Antibody Fv variants against a Clostridiaceae putative Se/S carrier protein-like domain

A helical surface that mixes exposed tyrosines with acidic and basic side chains poses a chemical problem: a binder must cover the aromatic rings while accommodating the polar groups around them. The target here, a putative Se/S carrier protein-like domain-containing protein from Clostridiaceae, presents such a site.

Target sequence, possibly one domain of the protein: MQYEEQYIFVFASNYHGYYIEELLKRHNIKCTLRKAPRAVGKSCNTAIYISEKDLEKAVGLIKQGKTTYQGLYKISIAADHTTEYVKINM

Starting antibody Fv: VH: QVELVQSGAEVKKPGESLKISCKGSGYTFTSYFIGWVRQAPGKGLEWMGEIYAGYSSIEYSPSFQGQVTISADKSISTAYLQWSSLKASDTAMYYCARAGLKGGRMDYWGQGTLVTVSS VL: DIALTQPASVSGSPGQSITISCTGTSSDVDAYVYVSWYQQHPGKAPKLMIYEDSKRPSGVSNRFSGSKSGNTASLTISGLQAEDEADYYCSSLIPNTDHIVFGGGTKLTVL

Co-folded model of the target and the binder:
């Protein structure tokens, strides 16, 4: 499986997630909002998926807006074909 | 000009159903939450739950889960609060409010719908 | 169980400053985010006075200020006036839920 969107932001609520989705879209960043994977989030968490080319701009916009994310992860496919999430500190 | 207009006051008997409405105008309805807030006579504000019409996402306070139904019709920018069987304890003022995506601030409120449930 | 506790009442004289507290019942200081404050006069819908802990909406007097430290938020009203007599409610978005909770409310009396 190919992932164009190789990074995910995990947020504490739909409020956080919906706000950031709208913000990124206003700045022409392609993103996908989904329920957070169990491996990286609690049952109520939302996640926004983006591509690597947009990562630095997206982090900057989120920090400028004073909205925090609970985590930022790179999506990786392990040798056994399972999905792994590598936490990124930015 | 942002405005939330609620349906008129209701006088009902226990066991009757009721659906009250909140029509938004002057903003993009699908870009905000609509929250429902109860205020019993002489009491404080209680958050009942919310709907985000953009994704049809609905959340209820644990105190109101299973007690009411929240819905919306985005084609007419209207949110609803509904009871299948009213109780006398449902007597209260019911407000709708627009809640912003950043932090859930409720910057615009409807005028309120007074619901009176008596025998 | 997550709740916000406010004093039932506070009072002050015209021209004084008063502070209304809003304290979370959870020991987790990160459980409460984006505190808002609402003013409600009798028979009227609530009005947003403070959002995101300390920001004022356009049209709200700078006599109203908000702050937050740990799990306690505060609304300070300086230069009290008769029209400030109302009920005041805090609210917070609760992380890891999509819940908003209100405090129990504080009746401000201007003597």

All structures and outcomes reflect how a predictive model sees the interface, and none is a laboratory measurement. Numbering is sequential along each chain and follows no antibody scheme.

In the starting design, target Y15 contacts heavy-chain F33 and E50 and light-chain L93. Target Y18 lies against heavy-chain F33, Y52, Y55 and L101. Each round is compared with the working design, meaning the best variant so far.

Round 1. Light-chain D98Y replaces a CDR-L3 aspartate that rests against target N14 and hydrogen-bonds to its side chain and backbone. The predicted effect is strongly negative, and the starting design is retained. The variant has no reliable modelled pose, but a bulky ring probably cannot reproduce the bonds of a compact carboxylate.

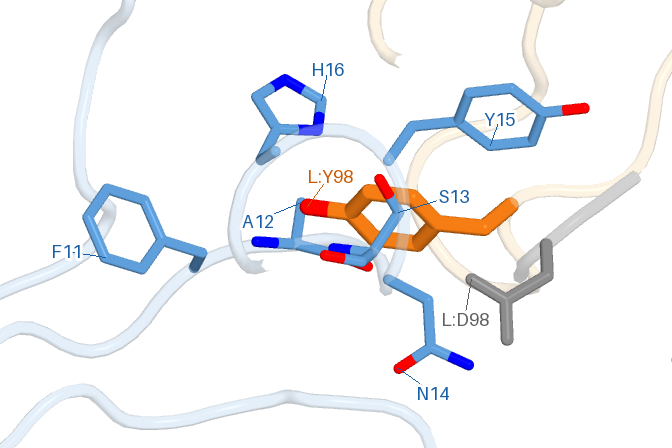
Light-chain D98Y, overlaid on the earlier design's pose near target S13, N14 and Y15, with the old side chain gray, the new one orange and target residues blue. Here and below, any dashes link polar atoms that lie close in one sampled model; a bond that most other predictions lack is treated as absent in the text.

Round 2. Heavy-chain G54K and S57E are made together in CDR-H2, where the glycine has no stable target contact and the serine hydrogen-bonds to target Y18. The pair has a positive predicted effect and enters the working design. The new lysine forms a salt bridge with target E22, despite sitting near the like-charged target K25, and the glutamate forms one with target K35. Elsewhere, light-chain D98 gains a hydrogen bond to target S13, and heavy-chain F33 loses contact with target N14. Charge complementarity is the likely benefit, although neither mutation can be credited alone.

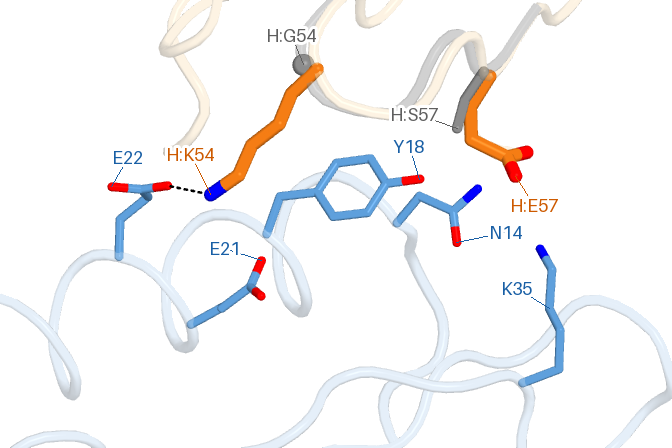
Heavy-chain G54K and S57E with target Y18, E21, E22 and K35.

Round 3. Light-chain I100E puts an acid in place of a CDR-L3 isoleucine that only grazes target Y15. The prediction is sharply negative, so isoleucine stays. No dependable pose emerges. The slight original contact does not explain so large an effect, though the isoleucine may support nonpolar packing within the antibody.

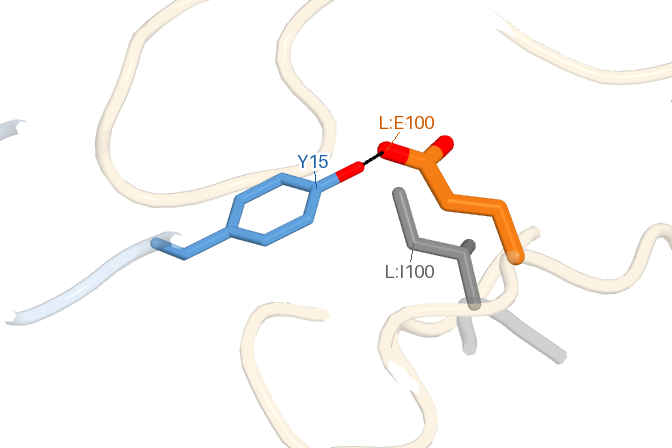
Light-chain I100E beside target Y15.

Round 4. Heavy-chain K102W alters a CDR-H3 lysine that lies along target Y19 and hydrogen-bonds to the backbone of target G65. With a strongly negative predicted effect, the mutation is discarded. The complex cannot be placed with confidence. Rigid tryptophan plausibly fails to match a flexible chain that both covers a ring and reaches a backbone carbonyl.

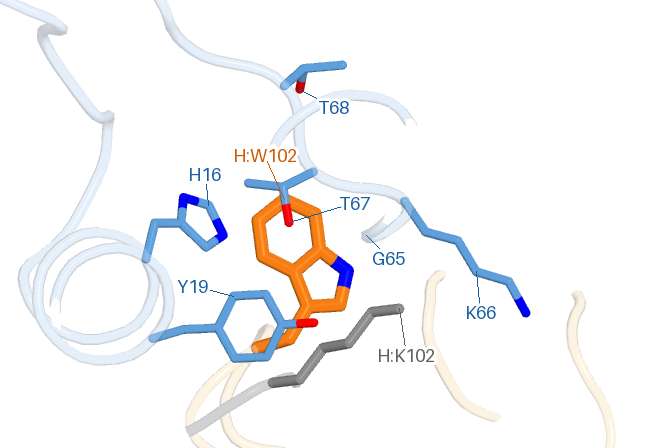
Heavy-chain K102W with target H16, Y19, G65 and K66.

Round 5. Heavy-chain F33V shrinks a CDR-H1 residue that contacts both target Y15 and Y18. The predicted effect is large and negative, leaving the working design unchanged. There is no trustworthy pose to inspect, but valine is probably too short to span the two tyrosines.

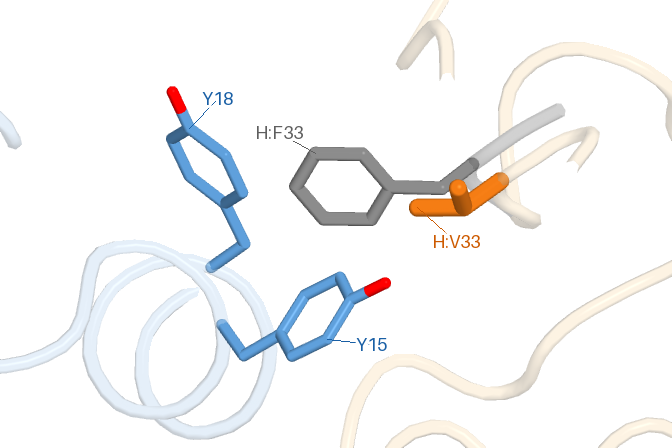
Heavy-chain F33V with target Y15 and Y18.

Round 6. Light-chain P95I replaces a CDR-L3 proline that makes no persistent target contact. The predicted effect is positive, and the mutation is carried forward. Isoleucine settles against target S13 and H16, and light-chain Y34 gains a hydrogen bond to that histidine. Heavy-chain E57 and L101 gain packing against target Y18 and E22, respectively, while light-chain D98 loses its bond to the target N14 side chain. Added surface contact may account for the gain, as may release of the proline's backbone constraint.

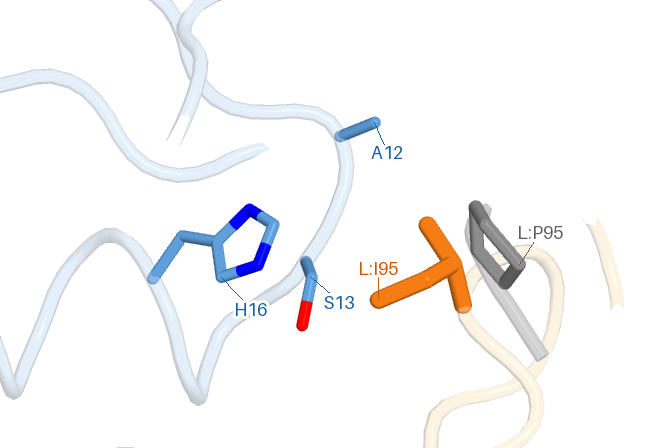
Light-chain P95I with target A12, S13 and H16.

Round 7. Light-chain V33D introduces a carboxylate in CDR-L1, where valine has no consistent contact with the target. A positive predicted effect makes this variant the working design. The aspartate hydrogen-bonds to target H16, while light-chain Y34 gives up its bond to the same residue. Light-chain I95 also loses contact with target S13, as does heavy-chain L101 with target E22. The net gain suggests that a carboxylate suits this histidine better than a tyrosine hydroxyl does.

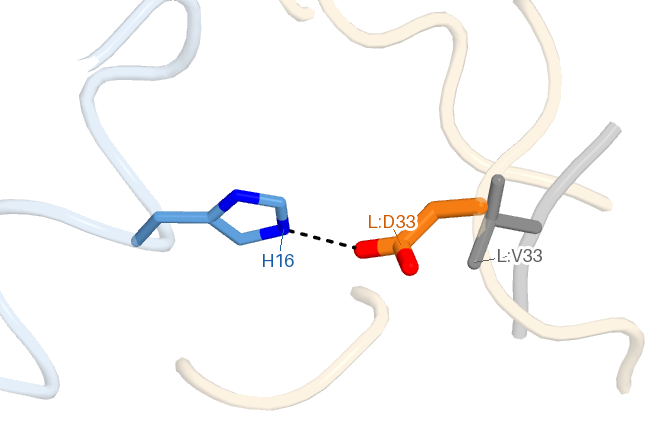
Light-chain V33D beside target H16.

Round 8. Heavy-chain Y52T and G100A change a CDR-H2 tyrosine lying against target Y18 and a CDR-H3 glycine that brushes target Y15. Their joint predicted effect is negative, and neither is kept. Both replacements preserve those contacts, which therefore offer no clear explanation. Threonine may cover less of the ring, but its contribution cannot be separated from the alanine's.

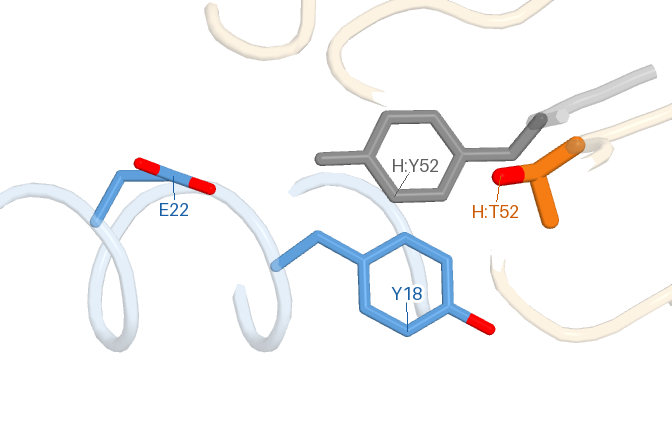
Heavy-chain Y52T with target Y18 and E22.

Round 9. Light-chain L93I exchanges a CDR-L3 leucine in contact with target Y15 for its isomer. Here the prediction is negative, and leucine remains. Isoleucine still meets target Y15, but contacts of the working design disappear between heavy-chain Y55 and target L33 and between light-chain I95 and target H16. Branching nearer the backbone may shift how the antibody sits.

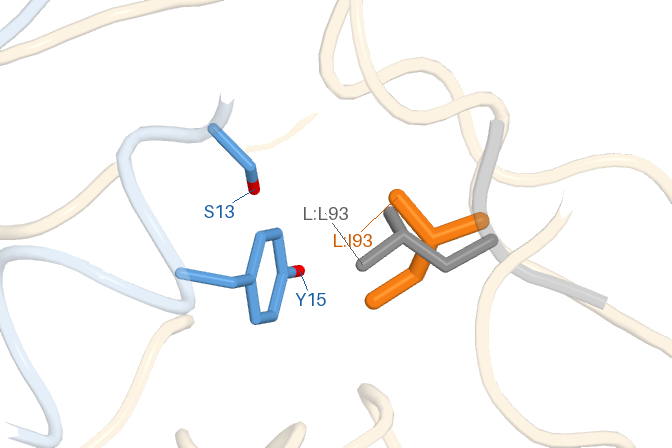
Light-chain L93I with target S13 and Y15.

Round 10. Light-chain D98K reverses the charge of an aspartate that now touches target S13, N14 and Y15, hydrogen-bonding to S13 and the N14 backbone. The predicted effect is strongly negative, and the variant is set aside. Lysine touches target S13 and N14 but makes neither bond, and the salt bridge from heavy-chain E57 to target K35 is lost. This position appears to need a hydrogen-bond acceptor, which the lysine side chain lacks.

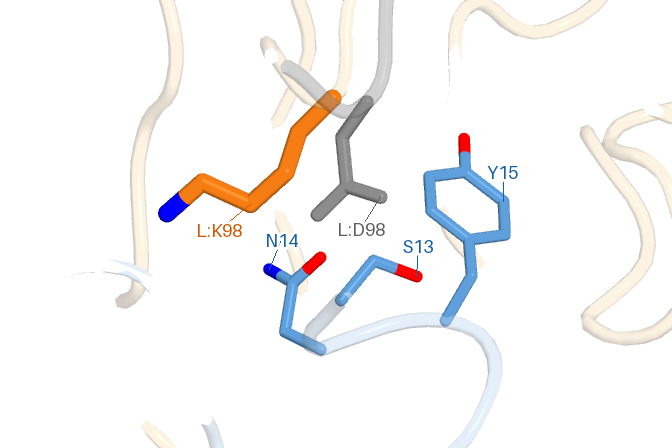
Light-chain D98K with target S13, N14 and Y15.

Round 11. Heavy-chain G104L adds a side chain to a CDR-H3 glycine in marginal contact with target Y15. A large negative effect is predicted, so glycine is retained. Leucine finds no lasting target partner, and light-chain I95 and D98 lose their packing against target H16 and Y15, respectively. The added bulk may distort the loop or crowd the light chain.

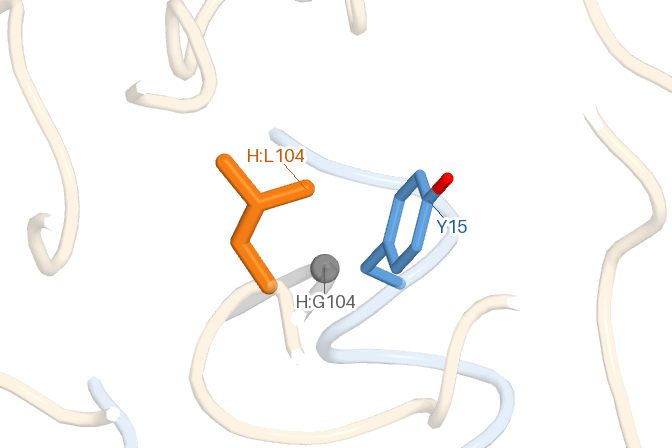
Heavy-chain G104L beside target Y15.

Round 12. Light-chain D98T substitutes a small, neutral polar residue for the aspartate bonded to target S13 and the N14 backbone. The prediction is markedly negative, and aspartate stays. Threonine contacts only target Y15, and heavy-chain Y55 parts from target L33. Small size and polarity seem insufficient without the carboxylate's charge and geometry.

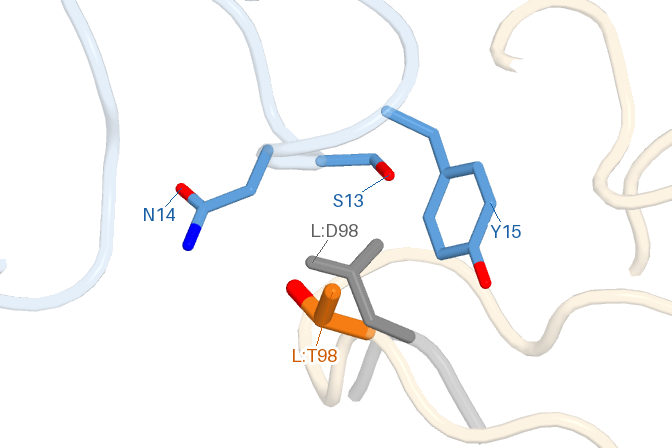
Light-chain D98T with target S13, N14 and Y15.

Round 13. Heavy-chain Y52R and light-chain I95R replace the tyrosine against target Y18 and the isoleucine now against target A12 and H16. Together they have a strongly negative predicted effect and are dropped. Heavy-chain R52 keeps the ring contact and pairs with target E22, but heavy-chain K54 loses the salt bridges it now makes to target E21 and E22, along with its proximity to target K25. Light-chain R95 trades its packing for a hydrogen bond to the target K66 backbone, and both it and light-chain K68 lie near that lysine's positive charge. Repulsion and competition for the acids may outweigh some new packing elsewhere, although neither mutation is isolated.

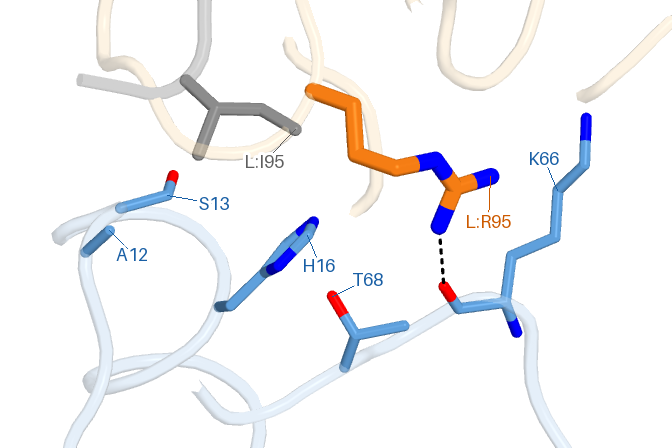
Light-chain I95R with target A12, H16 and K66.

Round 14. Heavy-chain L101I is combined with light-chain D98Y. The CDR-H3 leucine contacts target Y18 and Y19, and the aspartate engages target S13 through Y15. The predicted effect is steeply negative, and the working design stands. No credible pose is obtained. Light-chain D98Y alone carries a large penalty in round 1 and could suffice here, leaving the effect of heavy-chain L101I unknown.

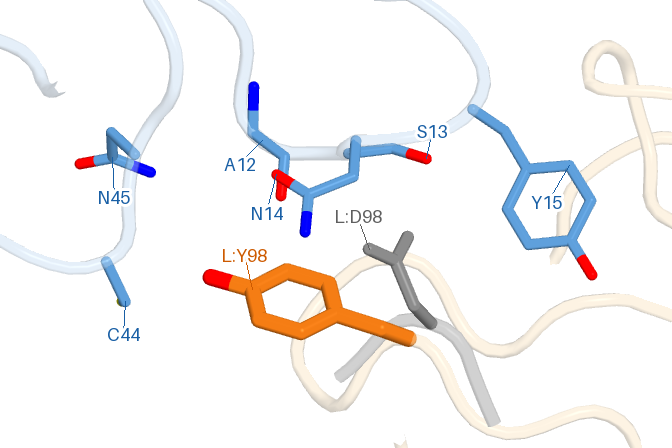
Light-chain D98Y, overlaid on the earlier design's pose near target S13, N14, Y15 and N45.

Round 15. Heavy-chain Y52A removes the ring that lies against target Y18. The mutation has a negative predicted effect and is not adopted. Alanine still touches that tyrosine, and heavy-chain F33, K54 and A99 gain packing contacts. However, heavy-chain K54 loses its salt bridge to target E22, and heavy-chain K102 its bond to the target G65 backbone. The larger side chain may help position these polar contacts.

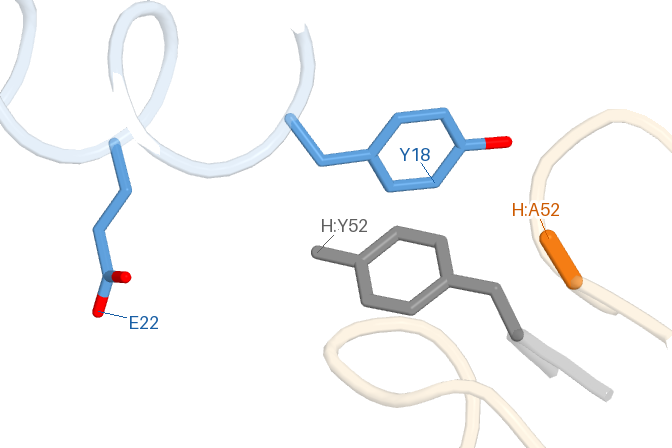
Heavy-chain Y52A with target Y18 and E22.

The best design overall is the working design from round 7, carrying heavy-chain G54K and S57E and light-chain P95I and V33D. Their combined predicted effect relative to the start is strongly positive, and the interface is modelled with moderate confidence.

Final sequence: VH: QVELVQSGAEVKKPGESLKISCKGSGYTFTSYFIGWVRQAPGKGLEWMGEIYAKYSEIEYSPSFQGQVTISADKSISTAYLQWSSLKASDTAMYYCARAGLKGGRMDYWGQGTLVTVSS VL: DIALTQPASVSGSPGQSITISCTGTSSDVDAYDYVSWYQQHPGKAPKLMIYEDSKRPSGVSNRFSGSKSGNTASLTISGLQAEDEADYYCSSLIINTDHIVFGGGTKLTVL

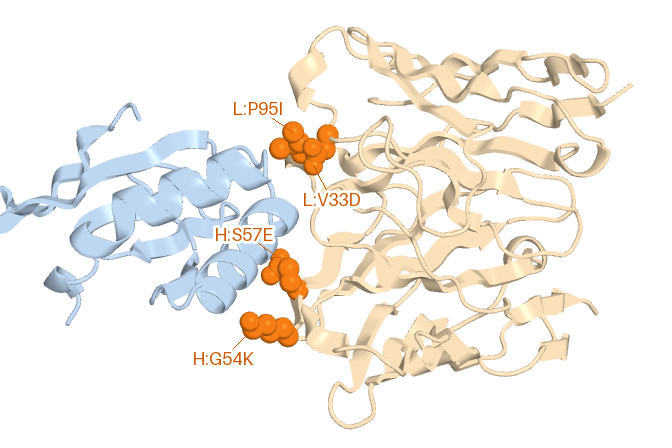
The final complex, with the target pale blue, the binder pale orange and side chains that differ from the start as orange spheres.

The predictions favor aromatic and nonpolar cover for target Y15, Y18 and Y19. That means rings at heavy-chain 33 and 52, leucine at light-chain 93, and a lysine at heavy-chain 102 that also reaches the target G65 backbone. Heavy-chain E50, Y55 and L101 share this interface but are not tested individually. Around it, the predictions favor aspartate at light-chain 98 for target S13 and N14, and light-chain D33 and I95 for target H16. Heavy-chain K54 and E57 are favored as a pair, the lysine facing target E21 and E22 and the glutamate facing target K35. The predictions disfavor replacing light-chain D98, shrinking the tested rings, adding bulk at heavy-chain 102 or 104, placing an acid at light-chain 100, and pairing arginines at heavy-chain 52 and light-chain 95.